The target was a bacterial RidA family protein.

Target sequence: MPERKVISKAPSPALPFSKVIAYGDLVFVSGLVGRDTEGEIPHNIQGQTKQALENIRRELELAGTSLDKVLKATVFIVDMEMFGEMNAVYHSFFSADPPARSCVEVGALPDPEALLEIEVIAGR

Starting minibinder sequence: GIPLTEAQAEQLLAEVAEAYREVEGGEEILAVYARQGFTRKNLGRLRIKTLLVKRDARKAGRTEVAAALQRLADRLDAEVERQ

The two are predicted to dock like this:
């Protein structure tokens, strides 16, 4: 039986989730928004998509995997009118053999400046 | 980038006031920028806020309000990119 392992913790110990969990060859990354390590967030959907995917890539690398091993991505977007602009940037990160994907519009995200949030499941 | 002149900042504040005139809480938003002025960082945050208010207006069927907020969001994007 593969063992469940916390790879990365939430940004605050008071938050009731782990950022990254591994279970054998599977890596689960919590939804990440396009906020950088300095707390800055881009003003448009393109910048936020790029930063969110860069944040995900960094967490996958810490877990010993990479974006090209992502199996499923789920995109939570605050306004589907931004889908085309988001999708163009998303495509630049997943070229050949992209992961399975859902994209859904949500009423709100916990980060009030976030235009989207992305979670992934990857192999390793 | 090139900061806004005083006259340009006054014009942008007037554009914000116009776009937000029928938005609940719009006067409070205006007061913040009238006091603080515009920086690249707070222009970006205003654009994000404006897009979320625009979405809510659109979903409530207030299409003219949403269109005005979209035009403001575009104006703010251009200013952030200029700076």
């Amino acid at each position: 039986m593969p063992e469940r392992k916390v790879i990365s913790k939430a940004p605050s110990p008071a938050l009731p989730f782990s950022k990254v969990i591994a279970y054998g060859d599977l890596v689960f990354v919590s939804g990440l928004v396009g906020r950088d390590t300095e707390g800055e967030i881009p003003h448009n959907i393109q910048g936020q998509t790029k930063q969110a995917l860069e944040n995900i890539r960094r967490e996958l690398e810490l877990a010993g995997t990479s974006l090209d091993k992502v199996l499923k991505a789920t995109v939570f977007i605050v306004d589907m009118e931004m889908f085309g602009e988001m999708n163009a940037v998303y495509h630049s990160f997943f070229s050949a053999d992209p992961p399975a994907r859902s994209c859904v519009e949500v009423g709100a995200l916990p980060d009030p400046e976030a235009l989207l949030e992305i979670e992934v499941i990857a192999g390793r | 980038g090139i900061p806004l002149t005083e006259a340009q900042a006054e014009q942008l504040l007037a554009e914000v006031a116009e776009a937000y005139r029928e938005v609940e809480g719009g006067e409070e938003i205006l007061a913040v920028y009238a006091r603080q002025g515009f920086t690249r960082k707070n222009l970006g945050r205003l654009r994000i806020k404006t897009l979320l208010v625009k979405r809510d207006a659109r979903k409530a069927g207030r299409t003219e309000v949403a269109a005005a907020l979209q035009r403001l969001a575009d104006r703010l994007d251009a200013e952030v990119e200029r700076q």

All structures were modelled, and every effect on binding was computed from the predicted interface rather than measured.

The first candidate carried A73Y in binder helix 4, and computed binding went down. The alanine had made no persistent contact, and the tyrosine only grazed target M82. The binder shifted: its I48 gained target L115 but left H43, and its K41 lost a salt bridge to target E40. The ring apparently disturbed the fit while adding little of its own.

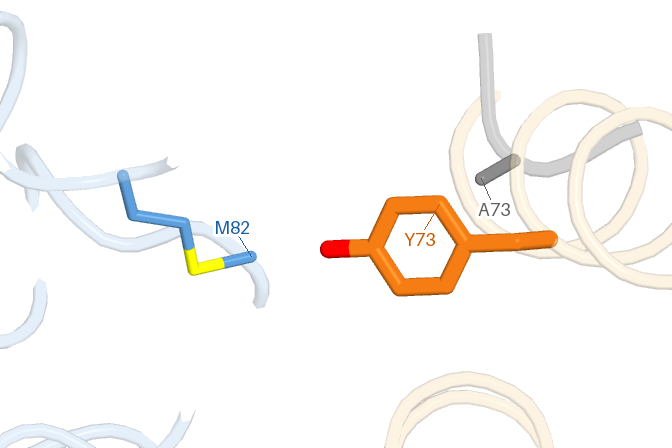
Binder edit A73Y near target M82, with the old side chain gray, the new one orange and target residues blue. Here and below, any dashes link polar atoms that lie close in one sampled model; a bond that most other predictions lack is treated as absent in the text.

R58Y, in binder helix 3, was predicted to diminish binding sharply. The arginine had formed salt bridges with target D79 and E81 and lain against the latter. With tyrosine, the binder could not be placed reliably, probably because a neutral ring cannot balance that acidic pair.

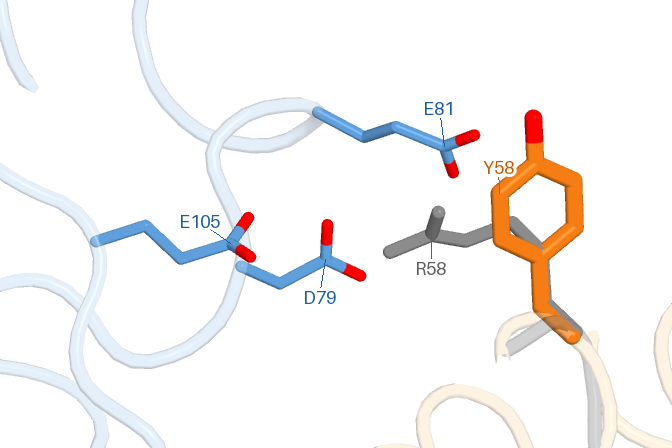
R58Y laid onto the baseline pose, with target D79, E81 and E105.

The next candidate combined I48Y in helix 3 with V80Q in helix 4, and the predicted effect was negative. Both original side chains had rested against target H43, the isoleucine also against E113. The tyrosine instead met target P112, E113 and A114 and hydrogen-bonded to the L109 backbone, while the glutamine merely brushed H43. Binder K41 and R45 lost their salt bridges. The new contacts seemed a poor exchange, although neither edit could be blamed individually.

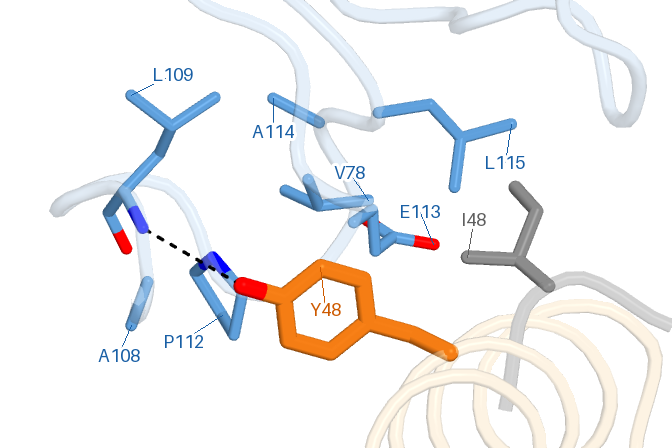
I48Y among target V78, L109, P112, E113, A114 and nearby residues.

L52D, in helix 3, was strongly disfavored by the calculation. The leucine had covered target V78, and the variant yielded no dependable complex. Burying a carboxylate against a hydrophobic side chain costs it its hydration, a likely source of the penalty.

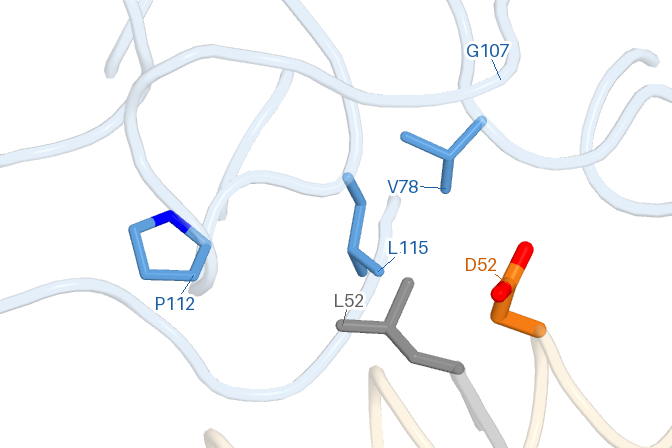
L52D with target V78, G107, P112 and L115.

With D77E in helix 4, computed binding was essentially unchanged. The aspartate had both touched and hydrogen-bonded to target H43. The longer glutamate stayed against H43 but bonded to target N44, while binder R47 lost its packing against the histidine. One polar partner appeared to substitute for another.

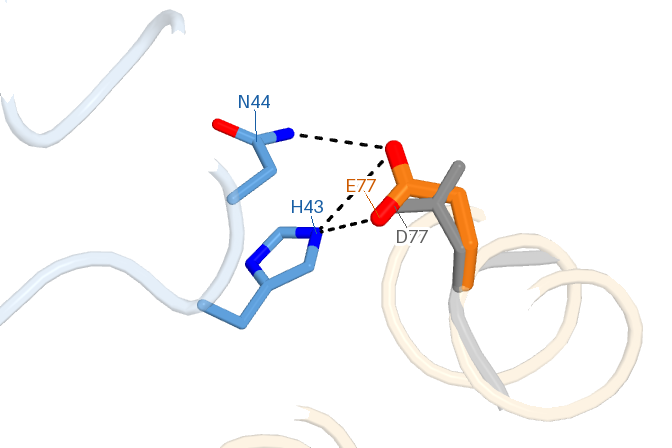
D77E beside target H43 and N44.

The predicted effect of R45L, in helix 3, was neutral. Leucine preserved the arginine's contact with target E113 but could not form its salt bridge. That ion pair therefore seemed to contribute little, as is common where water competes for the charges.

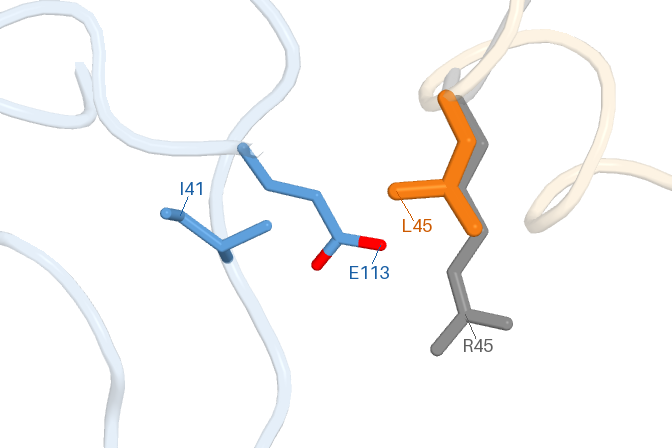
R45L with target I41 and E113.

A candidate pairing D77R and E81D in binder helix 4 was inferior by the score. Both original acids had hydrogen-bonded to target H43, and the variant's position on the target was uncertain. Reversing one charge and shortening the other side chain may have undone this polar grip, but their effects could not be separated.

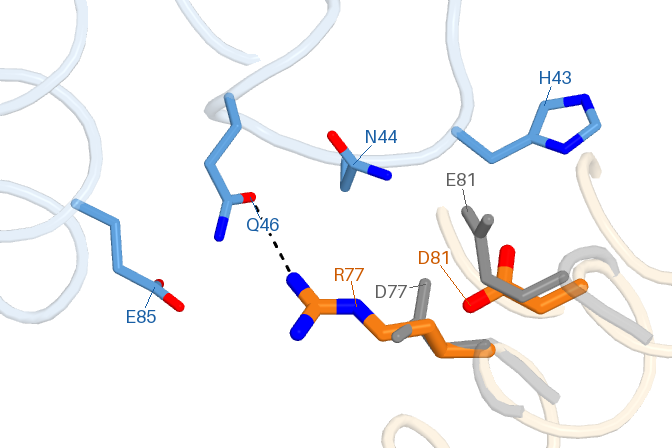
D77R and E81D in the binder, with target H43, N44, Q46 and E85.

When K41S and R55H were made together in helix 3, computed binding fell steeply. The lysine had paired with target E40. The arginine had hydrogen-bonded to the backbone of target V78 and G107 while lying against D79. No trustworthy arrangement emerged, and either loss could have been responsible, since serine is uncharged and histidine lacks arginine's reach.

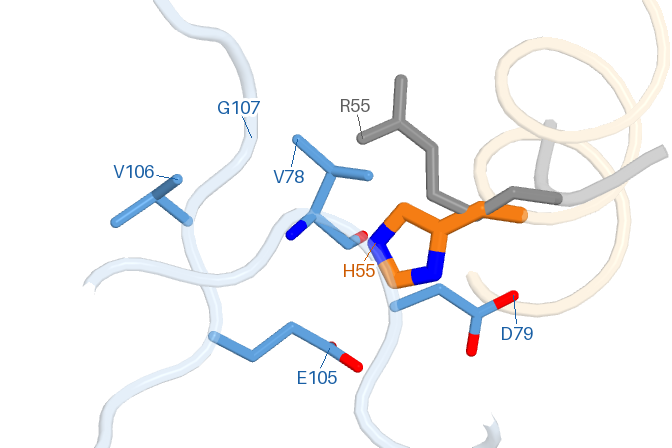
R55H with target V78, D79, E105, V106 and G107.

D77K was predicted to diminish binding. Unlike the aspartate, the lysine did not stay in contact with the target, and binder R47, V80 and E81 also lost interactions with target H43. Together with the tolerated glutamate, this suggested that an acidic hydrogen-bond acceptor here helped organize the contacts around the histidine.

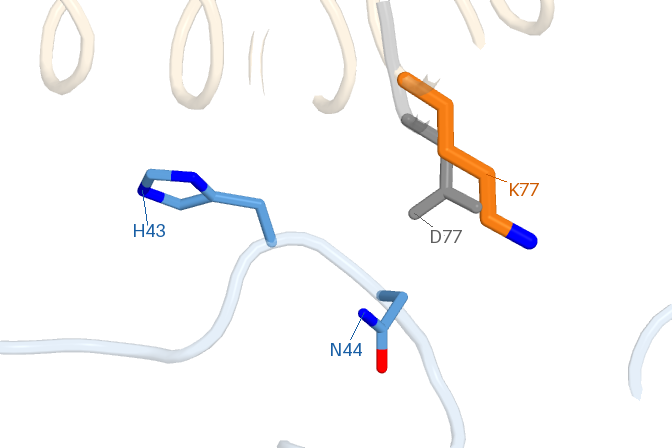
D77K near target H43 and N44.

For I48W, the predicted effect was strongly negative. The isoleucine had fitted between target H43 and E113, whereas tryptophan left the binding mode unresolved. The indole was probably too bulky, in keeping with the earlier decline of the candidate bearing tyrosine here.

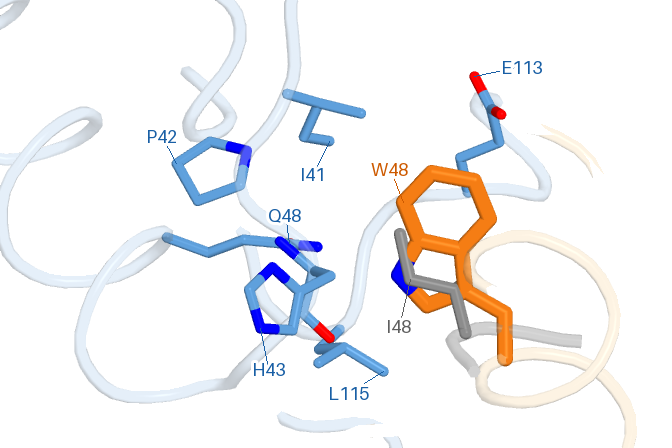
I48W among target I41, P42, H43, Q48, E113 and L115.

R55D was far inferior by the score, and no credible complex was obtained. Aspartate cannot donate the hydrogen bonds that arginine had made to the backbone of target V78 and G107. It would also bring negative charge near target D79, plausibly adding repulsion.

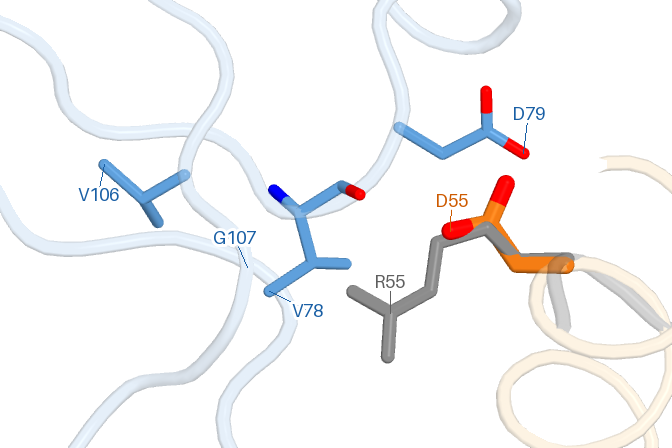
R55D laid onto the baseline pose, with target V78, D79, V106 and G107.

Computed binding went down with R58N. The arginine's salt bridges to target D79 and E81 were unavailable to the short, neutral amide, and the docking became uncertain. The decline was smaller than with tyrosine, but both results pointed to a need for a long, positively charged side chain.

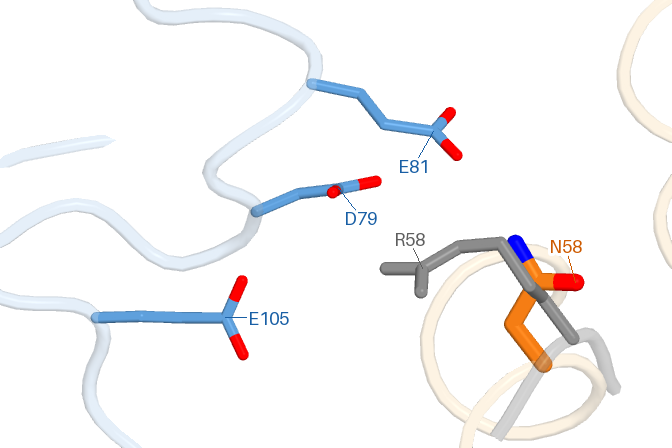
R58N with target D79, E81 and E105.

The calculation heavily disfavored R55G, which also gave no reliable placement. Glycine removed the side chain that had reached the target backbone at V78 and G107, and may have loosened helix 3. Because it introduced no acid, the result implied that losing the arginine was costly even without repulsion.

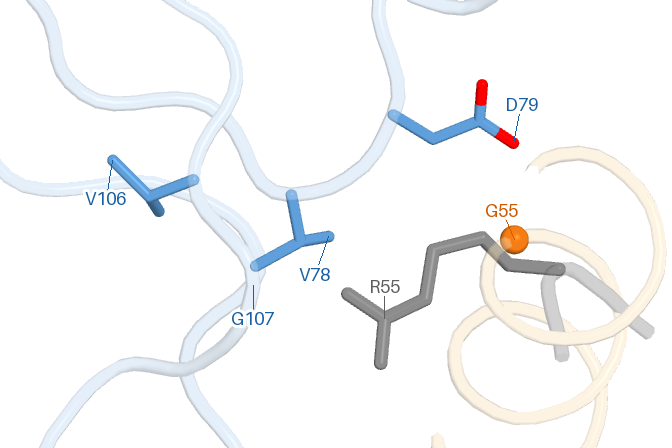
R55G with target V78, D79, V106 and G107.

K54N, also in helix 3, had a negative predicted effect. The lysine had formed salt bridges with target D79 and E81, while the asparagine made no lasting contact. Binder K41 also lost its pairing with target E40, and binder R47 and D77 each lost an interaction with target H43. Positive charge at the acidic patch may thus have steadied the wider interface.

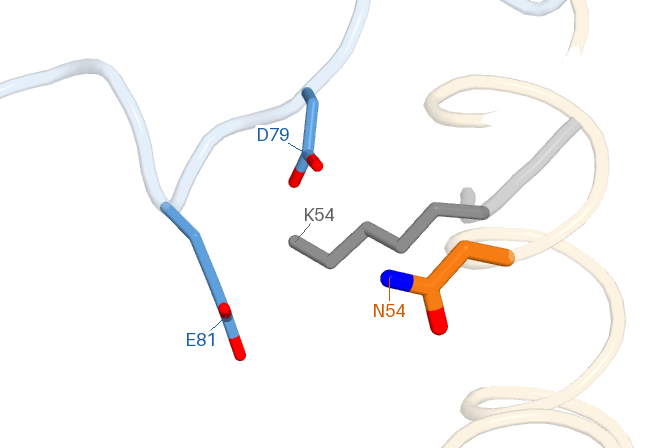
K54N near target D79 and E81.

A candidate with R47V and L52A, both in helix 3, was level with the baseline by the score. Valine still touched target H43 but lacked the arginine's hydrogen bond to its backbone. Alanine fell short of target V78, and binder R45 lost its packing against target E113. Unless the edits offset each other, neither long side chain was essential, suggesting that L52D had suffered mainly from its charge.

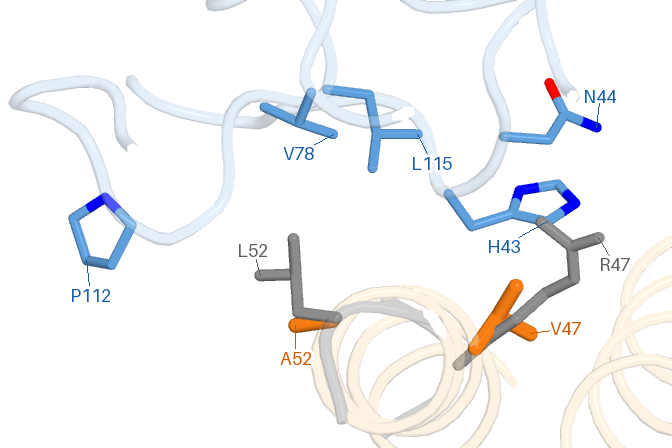
R47V and L52A with target H43, N44, V78, P112 and L115.

G44Y, in helix 3, was predicted to diminish binding greatly. The glycine had just skimmed target H43, and the variant could not be docked with confidence. The close approach of the helix to this target loop probably left no room for a ring.

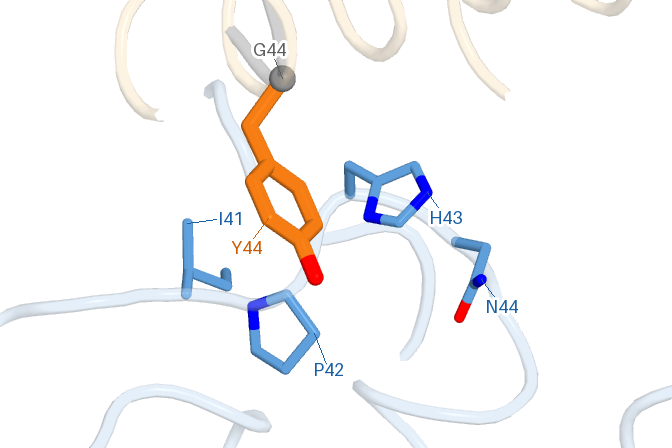
G44Y laid onto the baseline pose, with target I41, P42, H43 and N44.

With R45S, computed binding went up. A serine hydrogen bond to target E113 replaced the arginine's packing and salt bridge, while binder E81 lost its hydrogen bond to target H43. Since leucine had been neutral here, a short hydroxyl-bearing side chain may have suited the glutamate better than either larger residue. This candidate became the baseline.

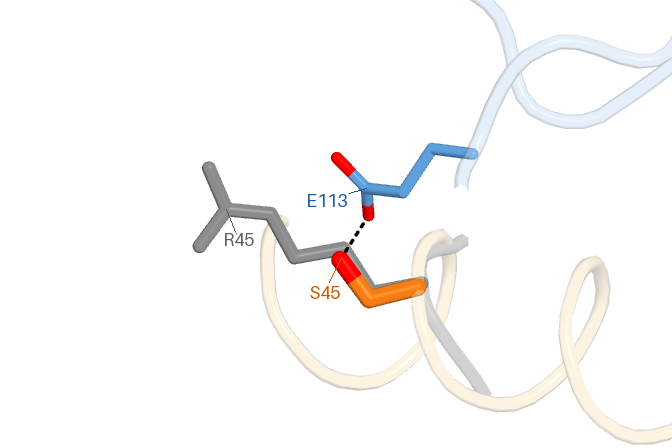
R45S beside target E113.

A73Y, made on the new baseline, was strongly disfavored by the calculation. Again the tyrosine only grazed target M82, and binder I48 exchanged target H43 for L115. The salt bridge from binder K41 to target E40 disappeared, as did the hydrogen bond from binder S45 to target E113. The ring again seemed to disrupt more than it supplied.

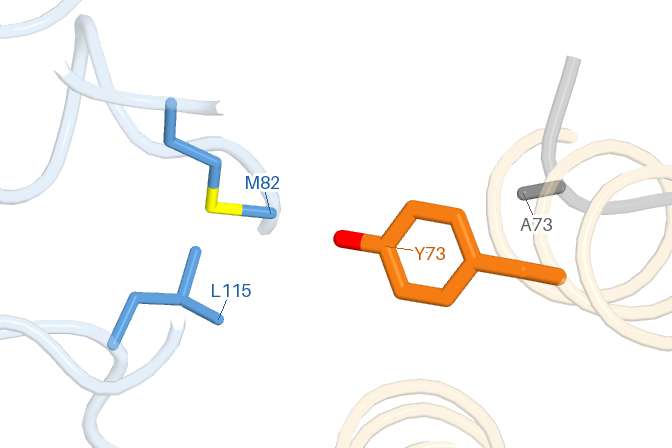
A73Y with target M82 and L115.

A candidate combining R47A with A73Y was predicted to boost binding greatly. Alanine kept contact with target H43 without the arginine's backbone hydrogen bond, and the tyrosine now lay lightly against target H43 and N44. Binder L51 gained contact with target L115 and binder D77 bonded to target N44, although binder K54 lost its salt bridge to target E81.

Only R47A distinguished this candidate from the preceding one, so it accounted for the reversal, perhaps by making room for the ring. It was never tried alone, leaving open whether the tyrosine itself helped. The modest contact changes did not fully explain the size of the gain. Both edits were retained.

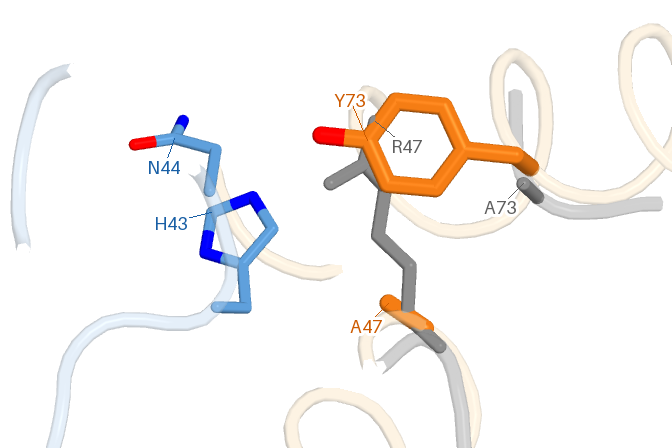
R47A and A73Y beside target H43 and N44.

The best design overall carried R45S, R47A and A73Y. It was far superior to the start by the score, and its interface was modelled with confidence.

Final sequence: GIPLTEAQAEQLLAEVAEAYREVEGGEEILAVYARQGFTRKNLGSLAIKTLLVKRDARKAGRTEVAAALQRLYDRLDAEVERQ

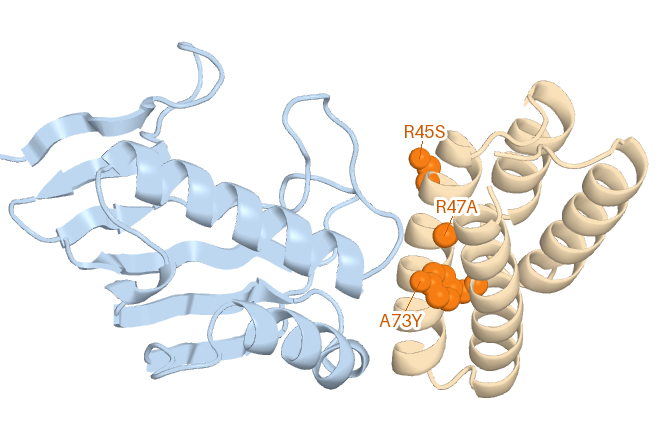
The final complex, with the target pale blue, the binder pale orange and side chains that differ from the start as orange spheres.

The predictions favored a binder that presented helix 3 to the target with arginines at two positions: R55 to hydrogen-bond to the backbone of target V78 and G107, and R58 to pair with target D79 and E81. Lysine was preferred over asparagine at binder position 54, although its salt bridges did not persist in the final design. Binder K41 and K59 paired with target E40 and E105, but neither was tested alone. Between these charged sites, binder I48, L51 and L52 supplied aliphatic contacts to target H43, E113, M82, L115 and V78.

Around target H43 and N44, the calculations favored an acid at binder position 77 and small residues on helix 3, namely glycine at 44 and, alongside Y73, alanine at 47. Serine at binder position 45 best suited target E113. They disfavored large rings at binder positions 44 and 48, an acid at 52, a base at 77, replacement of R55 or R58, and tyrosine at 73 while arginine remained at 47.